The target is an archaeal Roadblock/LAMTOR2 domain-containing protein.

Target sequence: MKPGEAIKIRGIIGAGIFDVSGRLITYSSKTLTPEQADSTAMLCGTVYNLIGSIASLYSRFCGLRMDPVRRIDIYSSDFAISLMCSSRGCAGIIYNVNEIGKEKVEELLEGMVESIE

Starting binder sequence: MFEIKVVSDQTIEELEKESKKVEKKIKKEEKKKEKGEMSESDKIYLILLLDAKKFLDSQINYKNS

A model of the two together, with the target as the first chain:
């Protein structure tokens, strides 16, 4: 699924593809400026790497399996950002939590990540 | 105020298995504490185990919500 297809769904404010360093590759949104999209991708990449590194470190120190992280959901007021990464790249969605549920957003993220070449 | 939820690629069953594993490790270290036999390294390890337990349980709770 491409970002332009995702934003047609009710509750989706923006959708994008970024690399693991947080560099925005492409996005679609009716409301986000390019600067806002870039900042969102940077936030997503930063959070993914930090949380992923913590999970990996604790797994090694404690003899547990707590990595890899599949998805991170960031909630703020009525809005959320959800991101998912694979070896090929990352997908992110900004959405209204009152208009779309996390299970549907997960489905959309999976489709977006699968579409990364 | 924002809130971050982490979702593991593990199933709830796999996460519960890991949570039980870390609980056993915590109990072992707590026995050292009761005997007054904790090294400084043991104290750090216990802190990490308690944090890992919280991390695993929060993911189980989120997947169940």
């Amino acid at each position: 699924m491409k970002p332009g297809e995702a934003i047609k769904i009710r509750g989706i404010i923006g959708a994008g593809i970024f690399d693991v360093s947080g560099r925005l590759i492409t996005y679609s949104s009716k409301t986000l400026t390019p600067e806002q999209a870039d900042s969102t991708a940077m936030l997503c990449g930063t959070v993914y790497n930090l949380i992923g590194s913590i999970a990996s470190l604790y797994s090694r120190f404690c003899g547990l399996r707590m990595d890899p992280v599949r998805r991170i959901d960031i909630y703020s007021s009525d809005f959320a950002i959800s991101l998912m990464c694979s070896s090929r790249g990352c997908a992110g969605i900004i959405y209204n939590v009152n208009e779309i549920g996390k299970e549907k957003v997960e489905e959309l993220l999976e489709g977006m990540v699968e579409s990364i070449e | 105020m924002f809130e971050i939820k982490v979702v593991s690629d593990q199933t709830i069953e796999e996460l519960e298995k890991e949570s039980k594993k870390v609980e056993k490790k915590i109990k072992k270290e707590e026995k050292k504490k009761e005997k007054g036999e904790m090294s400084e390294s043991d104290k750090i390890y216990l802190i990490l185990l308690l944090d890992a337990k919280k991390f695993l349980d929060s993911q189980i709770n989120y997947k169940n919500s």

Every structure and binding effect here is a computed prediction and may be mistaken.

Does the binder mutation K5S raise affinity, reduce it or leave it alone? It is predicted to reduce it. In the binder's strand, K5 pairs its backbone with target D73 and rests against target Y75. Serine keeps the pairing and adds a hydrogen bond to D73, but loses the Y75 packing, while binder Y62 lets go of D73. The new bond apparently cannot cover those losses.

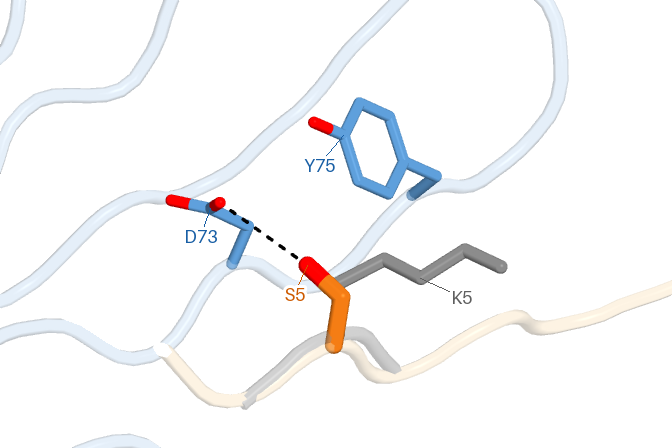
K5S beside target D73 and Y75, with the old side chain gray, the new one orange and the target's residues blue. Here and below, any dashes link polar atoms that lie close in one sampled model; a bond that most other predictions lack is treated as absent in the text.

Does binding go down after F2Q? Yes, steeply, in the prediction. F2, near the start of the strand, packs against target S76; with glutamine, the binder has no reliable placement. A flexible amide may be a poor substitute for a flat ring.

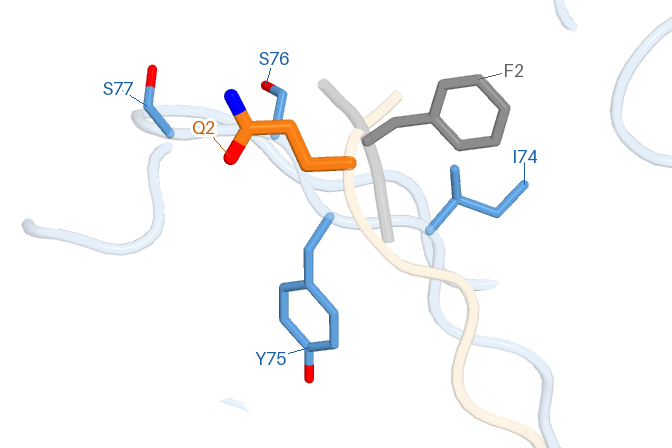
F2Q with target I74, Y75, S76 and S77.

With S8P and V22A together, is the binder tighter or looser? Tighter, by prediction, so both mutations carry forward. Proline, like serine, only grazes target P68 and R70, now brushing V69 too, and may stiffen the strand's end. In the first helix, alanine keeps valine's contact with target L64, while binder K25 gains L64 and binder Y45 gains target C62. A smaller side chain may let the helices settle closer, but this step cannot separate the two mutations.

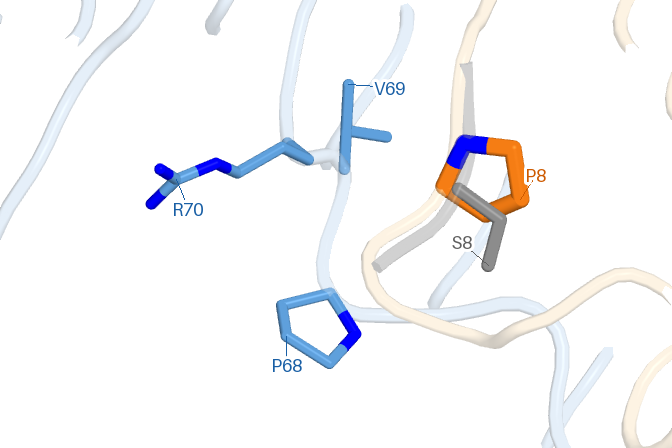
S8P with target P68, V69 and R70.

True or false: E3K with V6L weakens the best design so far? True, it is predicted to be far weaker. Both strand positions keep their contacts, residue 3 pairing with target Y75 and residue 6 packing on target I51 and V69. Binder Y62, however, loses contacts with target D73 and K102. Either the charge reversal or the longer leucine could be responsible.

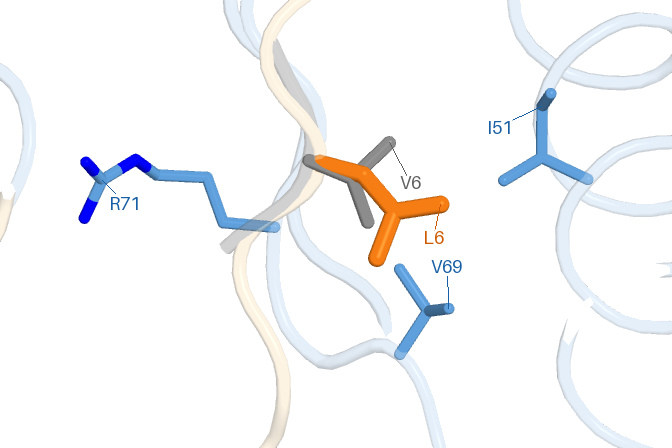
V6L with target I51, V69 and R71.

Is the F2H variant stronger or weaker than the best design so far? Neither: it is predicted to be on par, and F2 stays. Histidine keeps the packing on target S76 and adds a hydrogen bond to it, though two contacts elsewhere slip. Since glutamine fares so much worse, a ring seems to matter here.

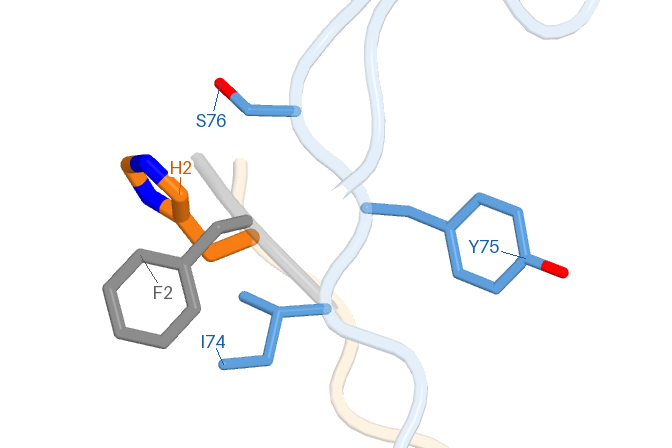
F2H with target I74, Y75 and S76.

Suppose we introduce K5A and S65E: what happens to binding? It is expected to weaken. Alanine keeps the backbone pairing with target D73 but cannot reach target Y75. At the binder's tail, glutamate loses serine's hydrogen bonds to target K102, despite its complementary charge. Salt bridges appear elsewhere, yet binder Y62 again releases D73, as with K5S.

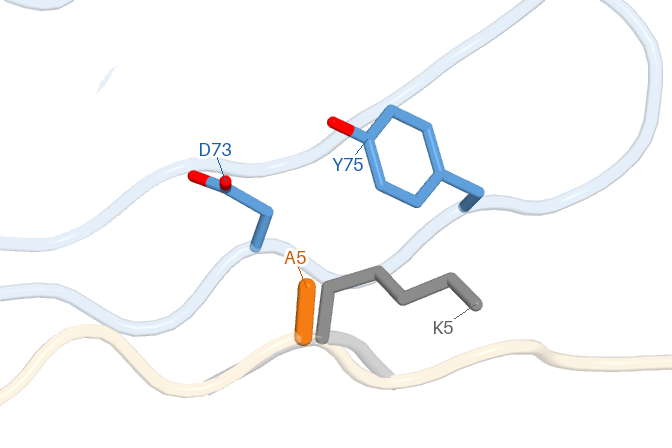
K5A with target D73 and Y75.

How would you classify M1G with A52W: helpful, harmful or neutral? Very harmful to predicted affinity, with no dependable binding arrangement. M1 only skims target Y75, whereas A52, in the second helix, packs against target M66. Crowding by tryptophan is the likelier cause, though it is not tested alone.

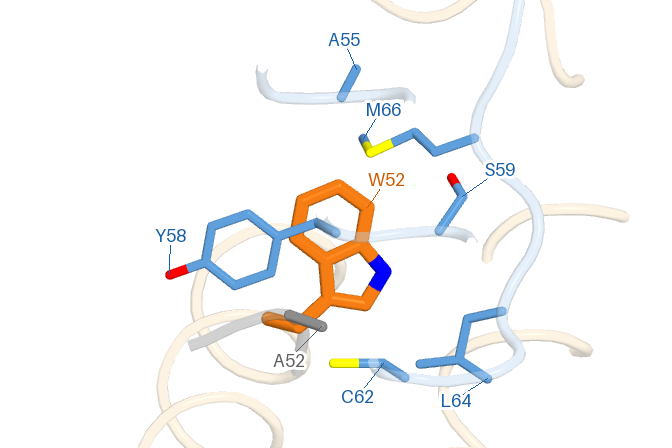
A52W with target A55, Y58, S59, C62, L64 and M66.

Does F55M lower binding? No, predicted binding rises, and the mutation is kept. In the second helix, phenylalanine packs on target M66; methionine holds that contact and reaches target Y58 as well. Its flexible, nonpolar chain probably fits this patch better than a rigid ring.

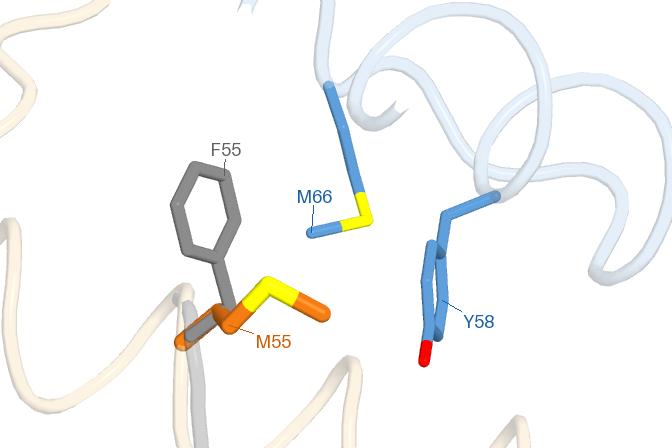
F55M with target Y58 and M66.

Do M1S and K63M make a tighter or a looser binder than the best design so far? A tighter one, as computed, and both are kept. Residue 1 goes from grazing target Y75 to grazing S76 and S77 too, while residue 63, in the second helix, has no lasting target contact either way. Binder D9 gains packing on target R70, but other contacts fade, so the contacts leave this gain unexplained.

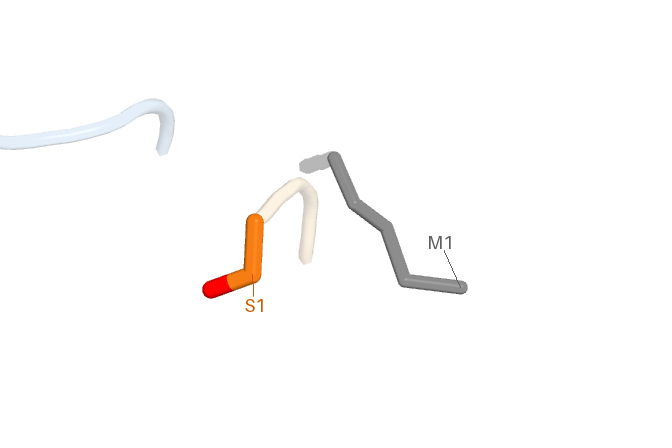
M1S, with no target residue close enough to be drawn.

True or false: Y62K makes a weaker binder? True, and the predicted loss is large. From the second helix, tyrosine hydrogen-bonds to target D73 and Y75 and packs against both and K102. Lysine holds none of these, and binder D51 loses its hydrogen bond to target Y58. A positive charge near D73 apparently cannot replace a ring tipped with a hydroxyl.

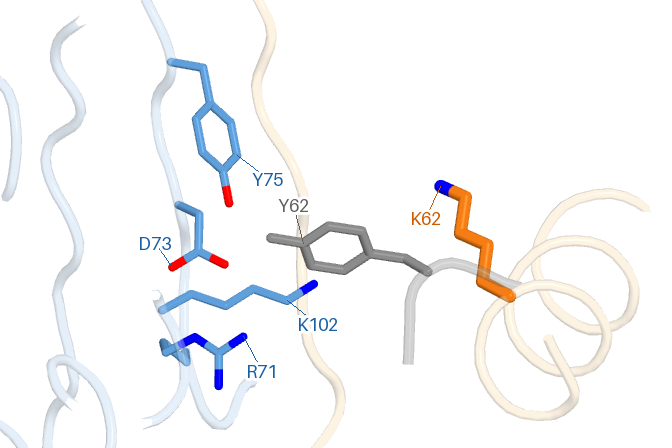
Y62K with target R71, D73, Y75 and K102.

Is the variant with K5R and K21Y stronger or weaker? Much weaker, the prediction says. Arginine keeps lysine's charge and backbone pairing but loses the packing on target Y75. In the first helix, tyrosine still touches target L64 but drops K21's hydrogen bond to the backbone of target G63. The bond from binder D51 to target Y58 also goes, and either mutation could be the cause.

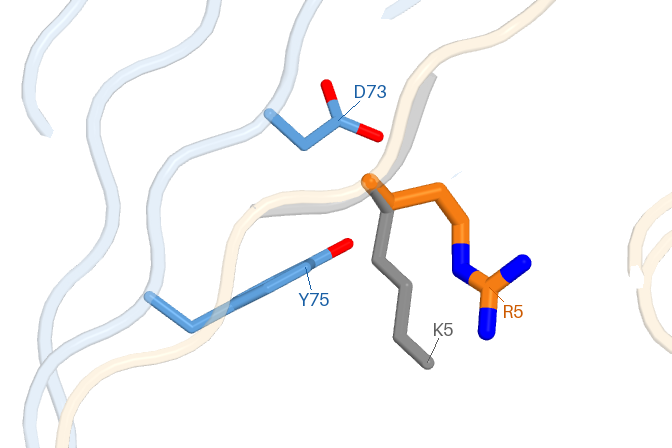
K5R with target D73 and Y75.

What if we put Q10W into the loop after the strand? Binding is expected to weaken sharply. Glutamine packs on target R65, and tryptophan adds target M66, yet binder D51 again loses its bond to target Y58. The bulky ring may gain local contact by shifting the rest of the binder.

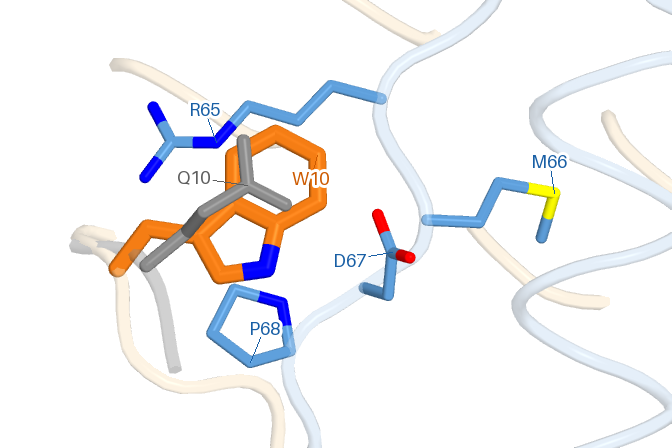
Q10W with target R65, M66, D67 and P68.

Where do D9R and L48F belong: enhancing, reducing or neutral? They reduce predicted affinity. In the loop, arginine keeps aspartate's contacts with target P68 and R70 and adds a hydrogen bond to the backbone of target C85, but puts a positive charge beside R70. In the second helix, phenylalanine packs on target Y58 and F61 just as leucine does. Repulsion is plausible, though the added bulk may contribute.

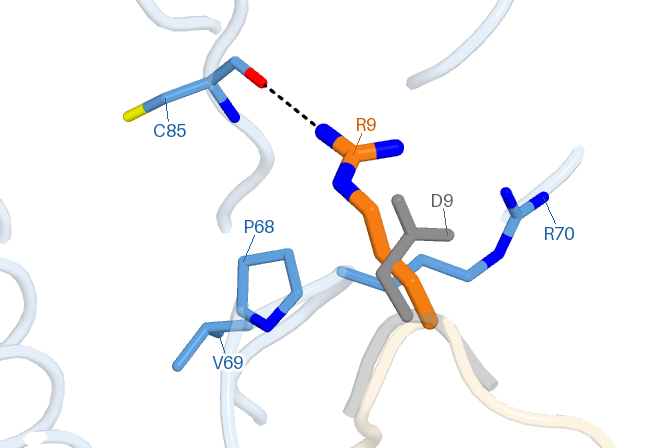
D9R with target P68, V69, R70 and C85.

Does binding fall after P8A and D51S? Yes, it is predicted to fall. Alanine grazes less of the target around P68 than proline does. In the second helix, serine still touches target Y58 but loses aspartate's hydrogen bond to it, and binder L48 slips off that ring. The lost bond, lost rigidity or both could matter.

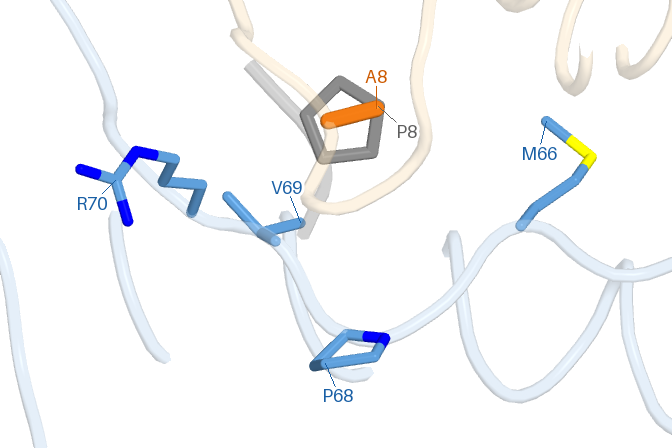
P8A with target M66, P68, V69 and R70.

Tighter or looser with V7Q and Y62L? Far looser by prediction, with no trustworthy placement on the target. V7 pairs its backbone with target R70 and R71 and packs on R71, and glutamine is less inclined to form strands. Leucine lacks the hydroxyl that Y62 offers target D73 and Y75. Two anchors change at once, so neither takes sole blame.

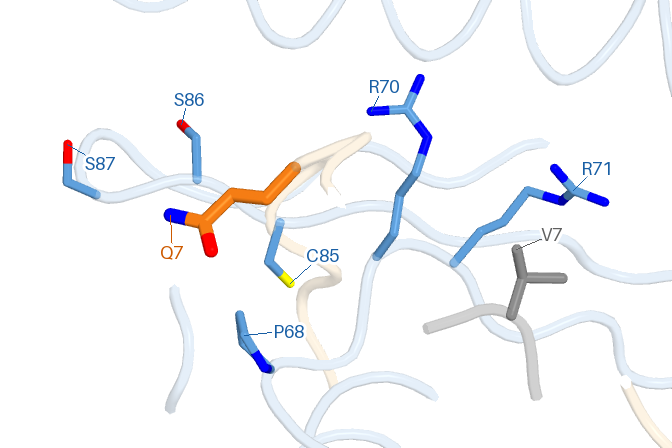
V7Q, laid onto the earlier design's pose, with target P68, R70, R71, C85, S86 and S87.

True or false: K5Y with A22V weakens binding? True, greatly, as modelled. Tyrosine keeps lysine's contacts with target D73 and Y75, but valine loses alanine's contact with target L64, and packing by binder D9 and L48 loosens. That fits a preference for a small residue 22, without clearing the tyrosine.

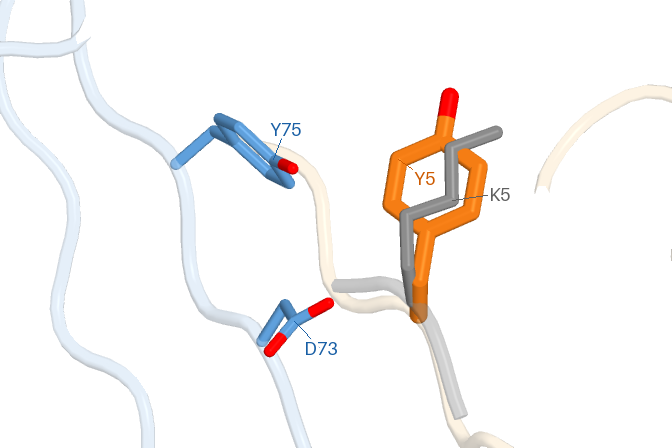
K5Y with target D73 and Y75.

Is the I4H variant stronger or weaker than the best design so far? Far weaker in the prediction, which finds no convincing way to dock it. Isoleucine packs from the strand onto target I74, and a polar ring probably suits that greasy contact poorly.

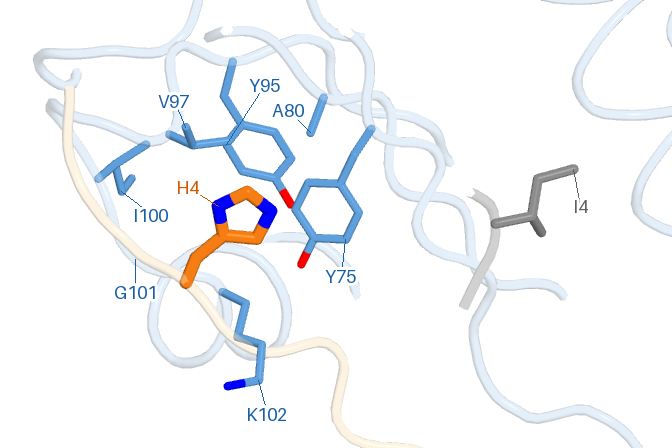
I4H, laid onto the earlier design's pose, with target Y75, A80, Y95, V97, I100, G101 and K102.

Suppose we try K5H: what becomes of binding? Little change is expected, and K5 stays. Histidine preserves both the backbone pairing with target D73 and the packing on target Y75, suggesting that reaching Y75 matters more here than a full positive charge.

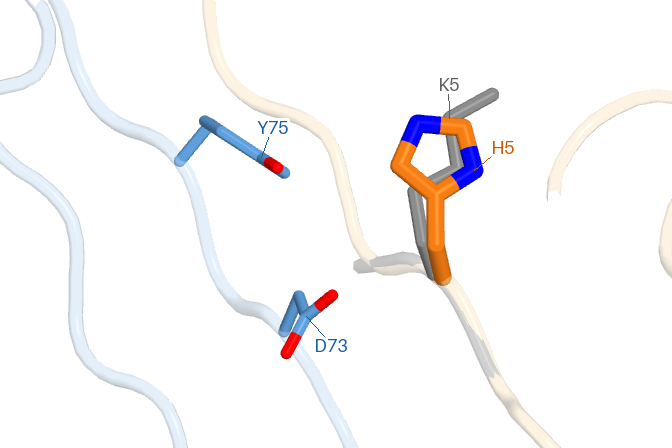
K5H with target D73 and Y75.

The best design overall carries M1S, S8P, V22A, F55M and K63M. It is predicted to bind far better than the starting design, with a confidently modelled interface.

Final binder sequence: SFEIKVVPDQTIEELEKESKKAEKKIKKEEKKKEKGEMSESDKIYLILLLDAKKMLDSQINYMNS

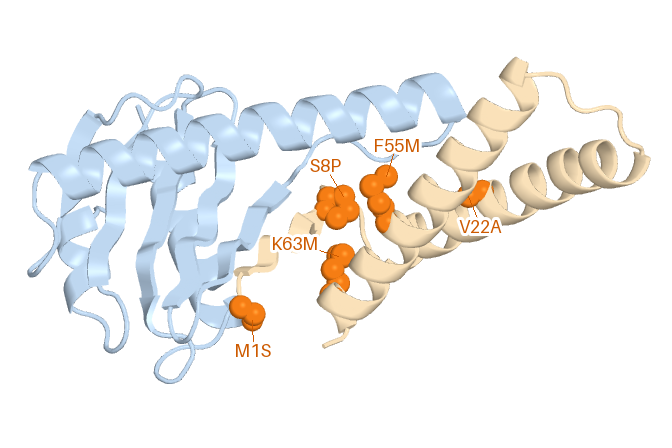
The whole final complex, with the target pale blue, the binder pale orange and side chains that differ from the start as orange spheres.

So what does this target want? The predictions favor a binder strand whose residues 3, 5 and 7 pair with the target's backbone from R70 to Y75. Along it, they favor a ring at 2, branched nonpolar I4 and V6 against target I74, I51 and V69, and lysine or histidine at 5 to reach target Y75. From the helices, they favor leucines at 48, 49 and 56, small A52 and flexible M55 over target Y58, F61, C62 and M66, with hydrogen bonds from K21 to target G63, D51 to target Y58, and Y62 to target D73 and Y75. Proline at 8 and alanine at 22 are supported as a pair.

The predictions disfavor glutamine at 2, histidine at 4, serine at 5, tryptophan at 10 and replacing Y62. Less certainly, since these changes come paired with others, they disfavor bulk at 52 and a positive charge beside target R70. An added contact tends not to pay when an established anchor is lost.